# Minibinder design against a Mycobacteriaceae monooxygenase

The target is a monooxygenase from Mycobacteriaceae, or possibly one domain of it.

Target sequence: MSEPIVFINVFELAADKVDAFLAGWRKRAEFMAAQPGFVSFRIHRAVVPGARFQLVNVATWESIEALTTATGDDRFQAMIRDAAAEFDAIAYPAVYEVALEV

Starting binder sequence: MPKFRARMRLRLLSERRRDHAERMLRDAEEAYAREGISLRYSISEEGGRPVVEVELDFRGSDENFVLVGLLNFLLVEALGSDADFSLTIEEV

All structures and changes in binding described here are a computational model's predictions, and none was measured.

## Contacts along the binder's two helices

The first mutant, V76N/L79F, had about the same predicted affinity as the starting binder, which remained the template (the best design so far). In helix 2, V76 had packed against target Q77 and I80, while the polar asparagine kept only Q77. Position 79 made no consistent contact with either side chain.

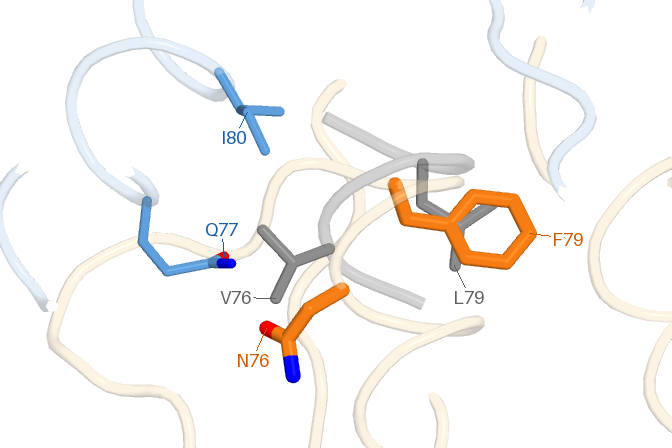
V76N/L79F near target Q77 and I80, with old side chains in gray, new ones in orange and target residues in blue, as in all close-ups. The close-ups each come from a single predicted structure, whose polar contacts are dashed; the discussion ignores those that don't recur across predictions.

H20N/A83N caused a large predicted loss. In helix 1, H20 had rested on target I90 and Y92 and hydrogen-bonded to the backbone of target A91, whereas loop residue A83 only grazed target R81. The mutant could not be placed reliably on the target. Losing the histidine ring seems the likelier cause, though the pair does not prove it.

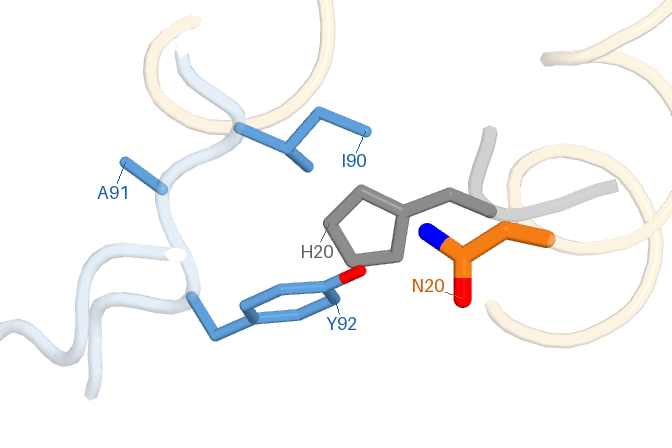
H20N beside target I90, A91 and Y92.

With G69R, predicted affinity was higher, and this mutant became the template. The contacts do not explain the gain: both residues only brushed target T68, and binder E77 lost its packing on target F7. Arginine favors helices more than glycine does, so it may have steadied helix 2.

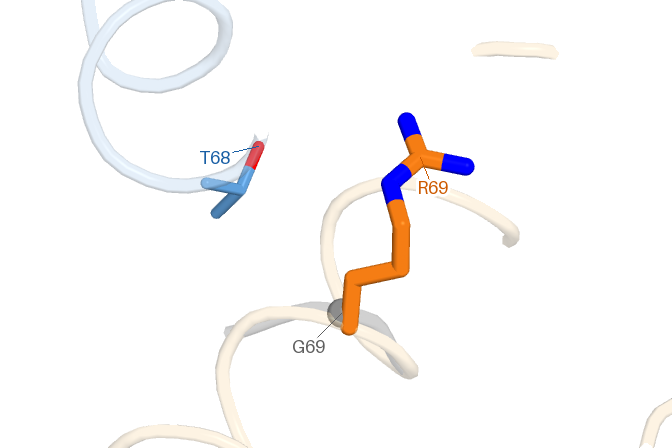
G69R beside target T68.

The modelled interface deteriorated with L70F/E77I. Binder E77 had hydrogen-bonded to target N9, formed a salt bridge with target R28 and packed on N9 and P93. Isoleucine can make neither polar interaction and lay against target F76 and P93. F70 kept target I64 but traded T68 for V95, and binder V66 lost I64. Either replacement could have been responsible.

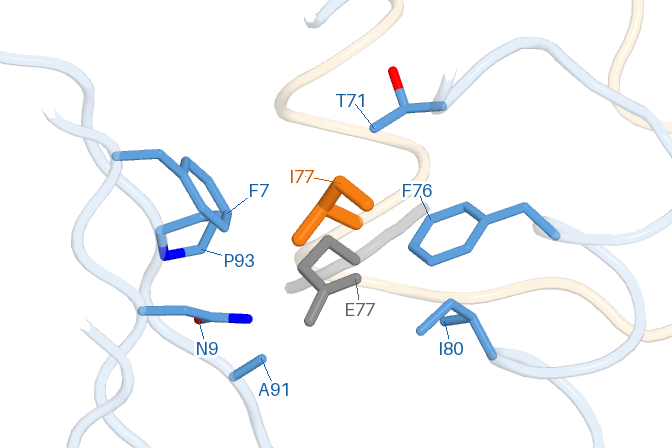
E77I among target residues including N9, F76 and P93.

R69I/A78G was expected to reduce affinity sharply. Binder R69 had scarcely reached target T68, while A78 had packed on target P93, and the mutant had no dependable binding mode. Glycine removes that methyl group, and both replacements are less favorable in a helix, so helix 2 may have suffered along with the contact.

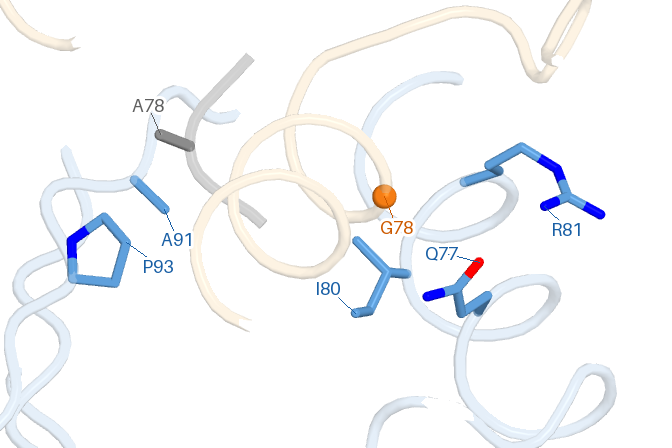
A78G laid onto the template's pose, near target A91 and P93.

Predicted affinity was lower for F73I. The binder's phenylalanine had spanned target F7, T71 and F76, but isoleucine reached only T71, and binder E77 also stopped packing on target N9. This single replacement suggests that the pocket needs a broad ring to reach its two aromatic residues.

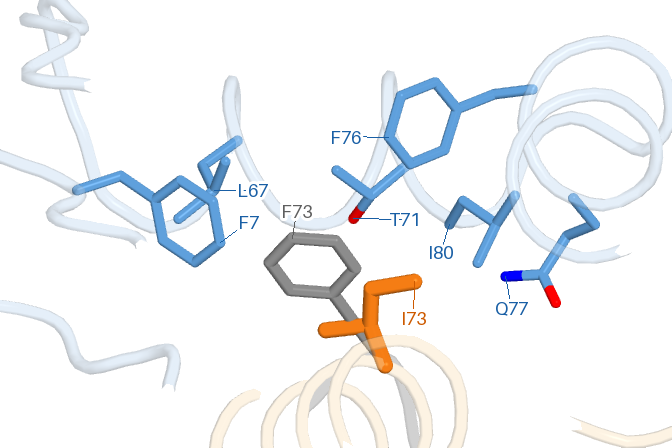
F73I among target residues including F7, T71 and F76.

## The target's 88–93 segment and the pocket around N9

R17E/L74A brought a large predicted loss. Binder R17 had formed a salt bridge with target D88, hydrogen-bonded to the A89 backbone and packed on I90, while binder L74 had covered target P93. No trustworthy pose emerged for the mutant. Glutamate would put like charges together at D88 and alanine would offer less nonpolar surface, so both may have contributed.

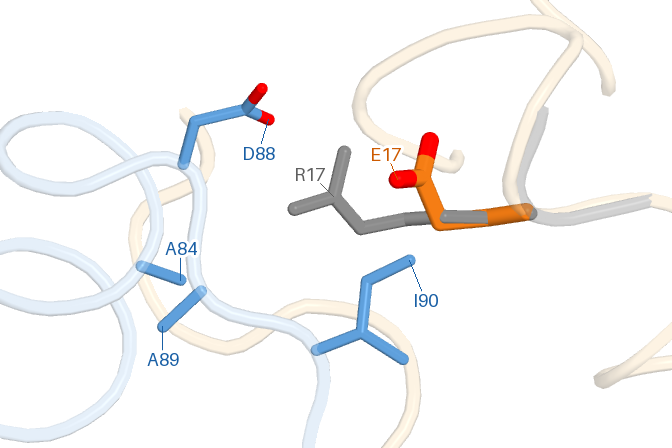
R17E laid onto the template's pose, near target D88, A89 and I90.

V66L/E77A left predicted affinity essentially unchanged, and the template stayed. L66 added target T68 to the I64 and E65 contacts that valine had made. A77 kept only target P93, giving up N9 and R28. Unless the leucine compensated, the glutamate's polar bonds mattered little, which makes their loss a doubtful explanation for L70F/E77I.

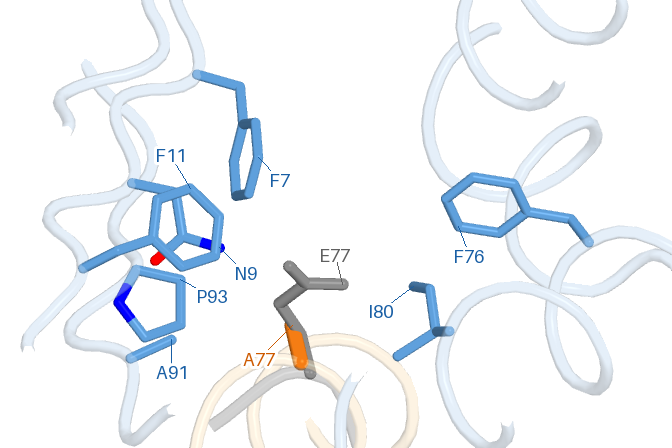
E77A among target residues including N9, I80 and P93.

For R17E/V76I, predicted affinity was lower. E17 held none of the arginine's contacts with target D88, A89 and I90, and neighboring binder R16 lost its hydrogen bond to the D88 backbone. Binder L70 and E77 also lost packing on target T68 and N9, respectively. Because I76 met target I80 just as valine had, the charge reversal is the more plausible cause.

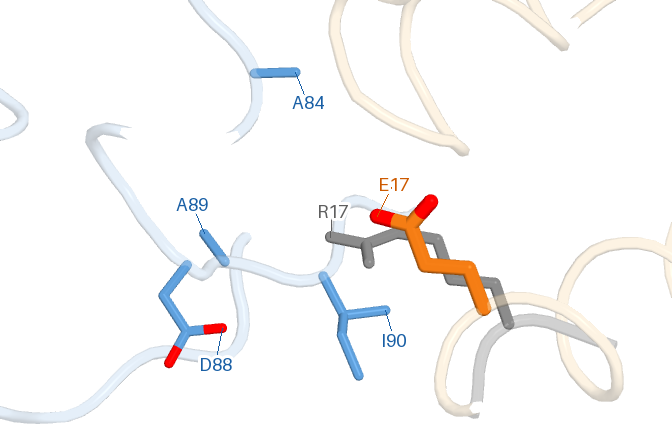
R17E near target A84, D88, A89 and I90.

E77D made no appreciable difference to the modelled interface. The shorter aspartate kept the hydrogen bond to target N9 and packed on target I80 and P93, but lost the salt bridge with target R28. That bridge therefore appears dispensable, and the template retained glutamate.

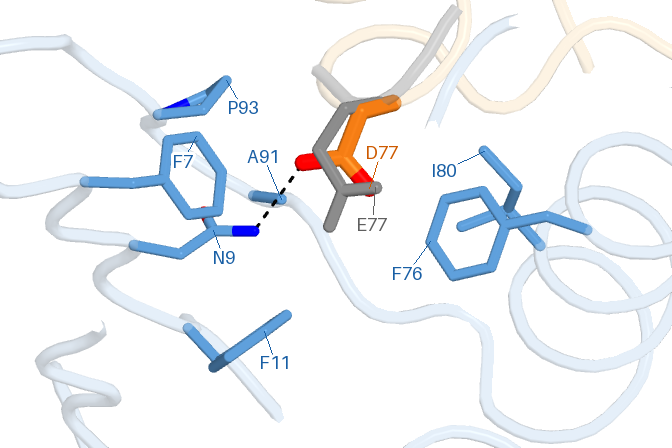
D77 in place of E77, among target residues including N9, I80 and P93.

Predicted affinity also held level with R16H, which was not carried forward. Binder R16 had bound target D88 through both a salt bridge and a backbone hydrogen bond, and had packed on target I90. Histidine only skimmed those residues. Binder R17 may have been enough to secure this acidic loop.

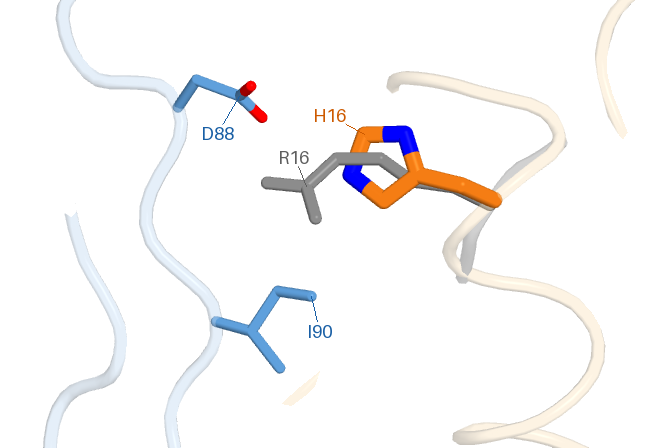
R16H beside target D88 and I90.

H20A/F73Y was expected to reduce affinity. A20 made no lasting contact, giving up the histidine's packing on target I90 and Y92 and its bond to the A91 backbone. Y73 preserved the ring's contacts with target F7, T71 and F76 and added I80, while binder E77 gained target A91. This points toward the missing histidine, although tyrosine was not tested alone.

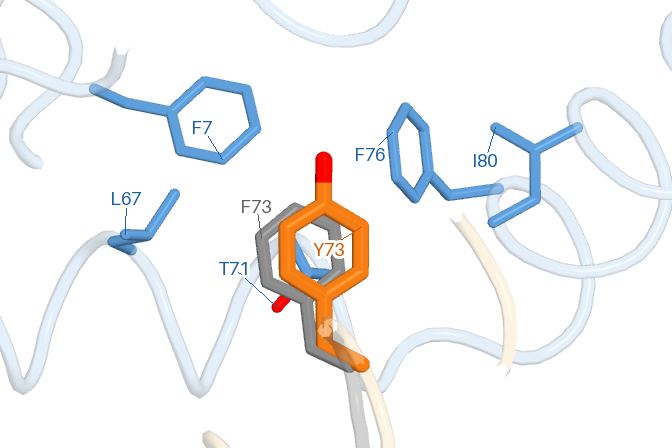
F73Y among target F7, L67, T71, F76 and I80.

## The target's helices and the ends of binder helix 2

V76I/F85P produced a predicted gain and became the template. I76 continued to pack on target I80, with a slightly larger nonpolar side chain. In the loop after helix 2, F85 had lain against target Q77, whereas P85 lay against target R81. Proline may have stiffened the loop, but the two contributions cannot be separated.

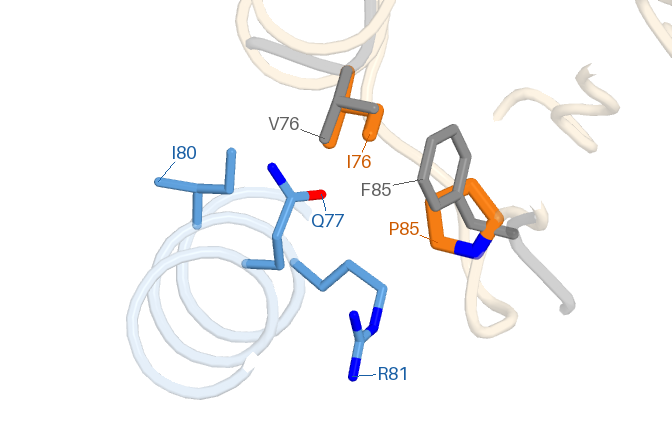
V76I/F85P beside target Q77, I80 and R81.

The modelled interface deteriorated severely with V66L/A78P. In this template, binder A78 packed on target P93 and shared a backbone-to-backbone hydrogen bond with target A91. P78 touched both but lacked that bond, and L66 exchanged target I64 and E65 for T68. Binder L70 and L74 gained packing, but H20 lost its bond to target A91, R16 lost target I90 and I76 lost target I80. Since V66L had been tolerated in another pair, proline probably did the damage by distorting the helix.

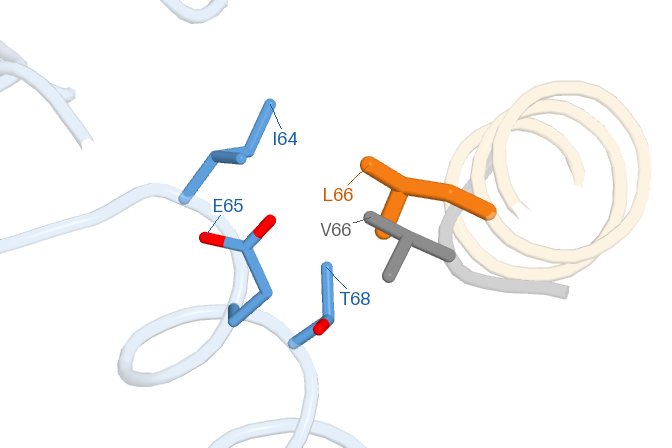
V66L beside target I64, E65 and T68.

Predicted affinity was far lower for V66F/L74A. F66 retained target E65 but lost I64, and A74 hardly reached target P93, on which leucine had packed. Binder L70 shifted from target T68 to V95, and E77 gained target A91. Both mutants containing L74A fared very poorly, suggesting a need for nonpolar bulk at P93, though each carried a second replacement.

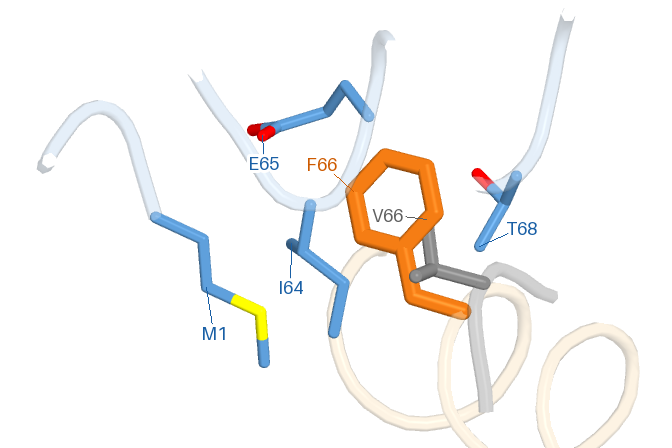
V66F near target M1, I64, E65 and T68.

R69K/N72Y was neutral in the predictions and left the template in place. Before and after, position 69 only grazed target T68 and position 72 only grazed target Q77. Binder L70 exchanged target T68 for I64 and V95. Both replaced positions seem peripheral, and lysine may suit the helix much as arginine does.

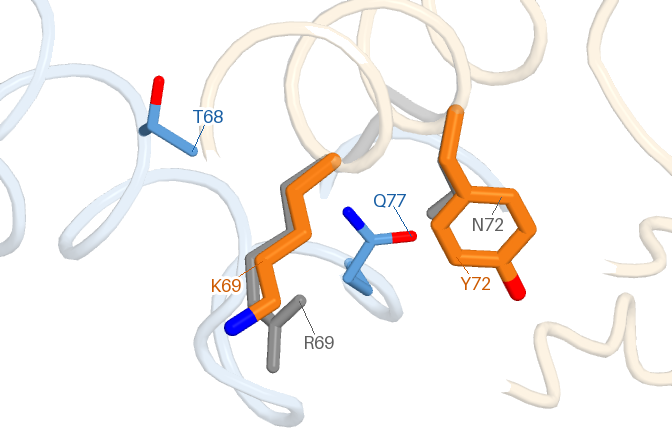
R69K/N72Y near target T68 and Q77.

S81V/A83N was expected to enhance affinity and became the template. In the binder's loop, S81 had made only glancing contact with target R81, while V81 packed against it, plausibly using the arginine's nonpolar stem. N83 stayed as marginal to that arginine as alanine had been, and binder L70 gained target V95. Valine is the likelier contributor, but was not tested separately. The presence of A83N here also strengthens the case against H20N in the earlier pair.

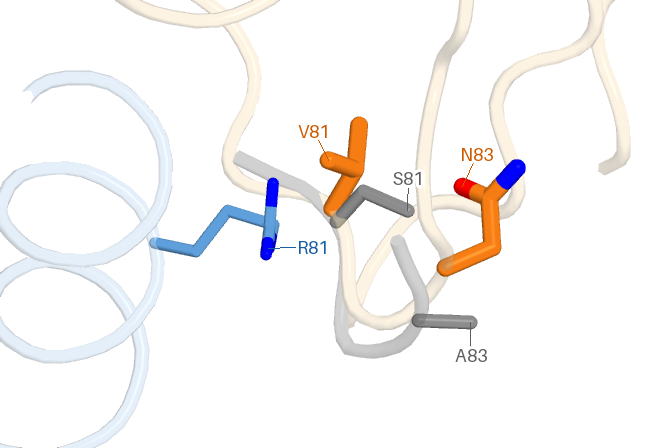
S81V/A83N beside target R81.

## The target's D88 loop and N-terminus

R16F gave a predicted loss. Phenylalanine kept none of the arginine's interactions with target D88 and I90. Although binder E77 gained target A91, binder L13 lost target A85, and both R17 and H20 lost target I90. Histidine had been tolerated on an earlier template, so losing the salt bridge is probably not the whole explanation. A bulky, wholly nonpolar ring may have unsettled its neighbors.

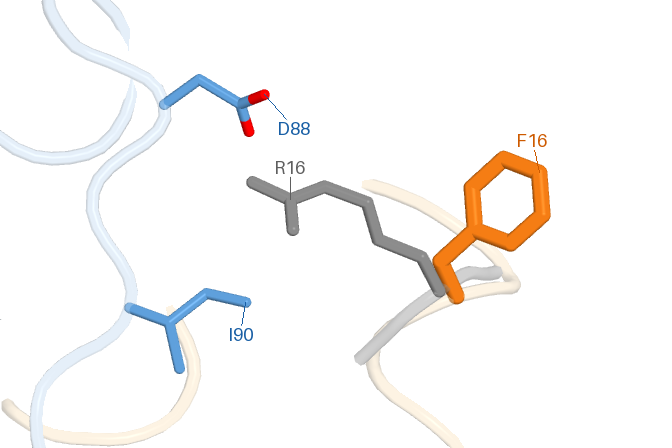
R16F beside target D88 and I90.

With E63R, predicted affinity was about the same, and the replacement was not kept. Both side chains packed on target M1 at the start of binder helix 2, suggesting that charge matters little there.

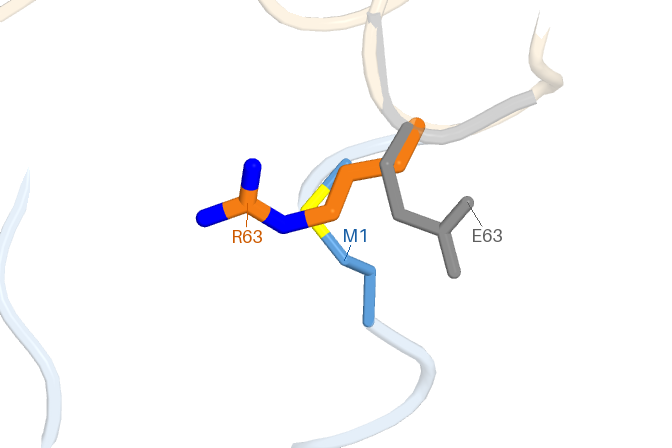
E63R beside target M1.

## The whole interface

The best design carried G69R/V76I/S81V/A83N/F85P. Its predicted affinity was far higher than that of the starting binder, and its interface was modelled with confidence.

Final binder sequence: MPKFRARMRLRLLSERRRDHAERMLRDAEEAYAREGISLRYSISEEGGRPVVEVELDFRGSDENFVLVRLLNFLLIEALGVDNDPSLTIEEV

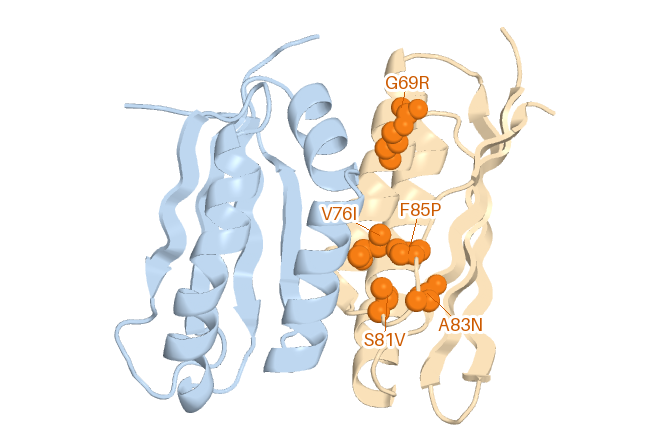
The final complex, with the target in pale blue, the binder in pale orange and the side chains that differ from the start as orange spheres.

The predictions favor a binder that holds the target's 88–93 segment while filling the nonpolar pocket formed by target F7, T71, F76 and I80. An aromatic ring at binder position 73 suits that pocket, and isoleucine there gave a predicted loss. Evidence from paired replacements supports arginine at binder 17 for target D88, and histidine at 20 for target I90, Y92 and the A91 backbone. It also supports leucine at binder 74 and alanine at 78 against target P93.

Around this core, the predictions favor a helix-friendly residue at binder 69, and the pairs that brought gains placed isoleucine at 76 against target I80, and valine at 81 and proline at 85 against target R81. Binder 63 and 72 appear permissive, position 77 does not seem to need its salt bridge, and position 16 accepts arginine or histidine.

The predictions argue against phenylalanine at binder 16 and, less directly, against an acid at 17, smaller side chains at 20 or 74, and glycine or proline at 78. Phenylalanine at binder 66 or 70 also calls for caution, since each appeared only in a pair with lower predicted affinity.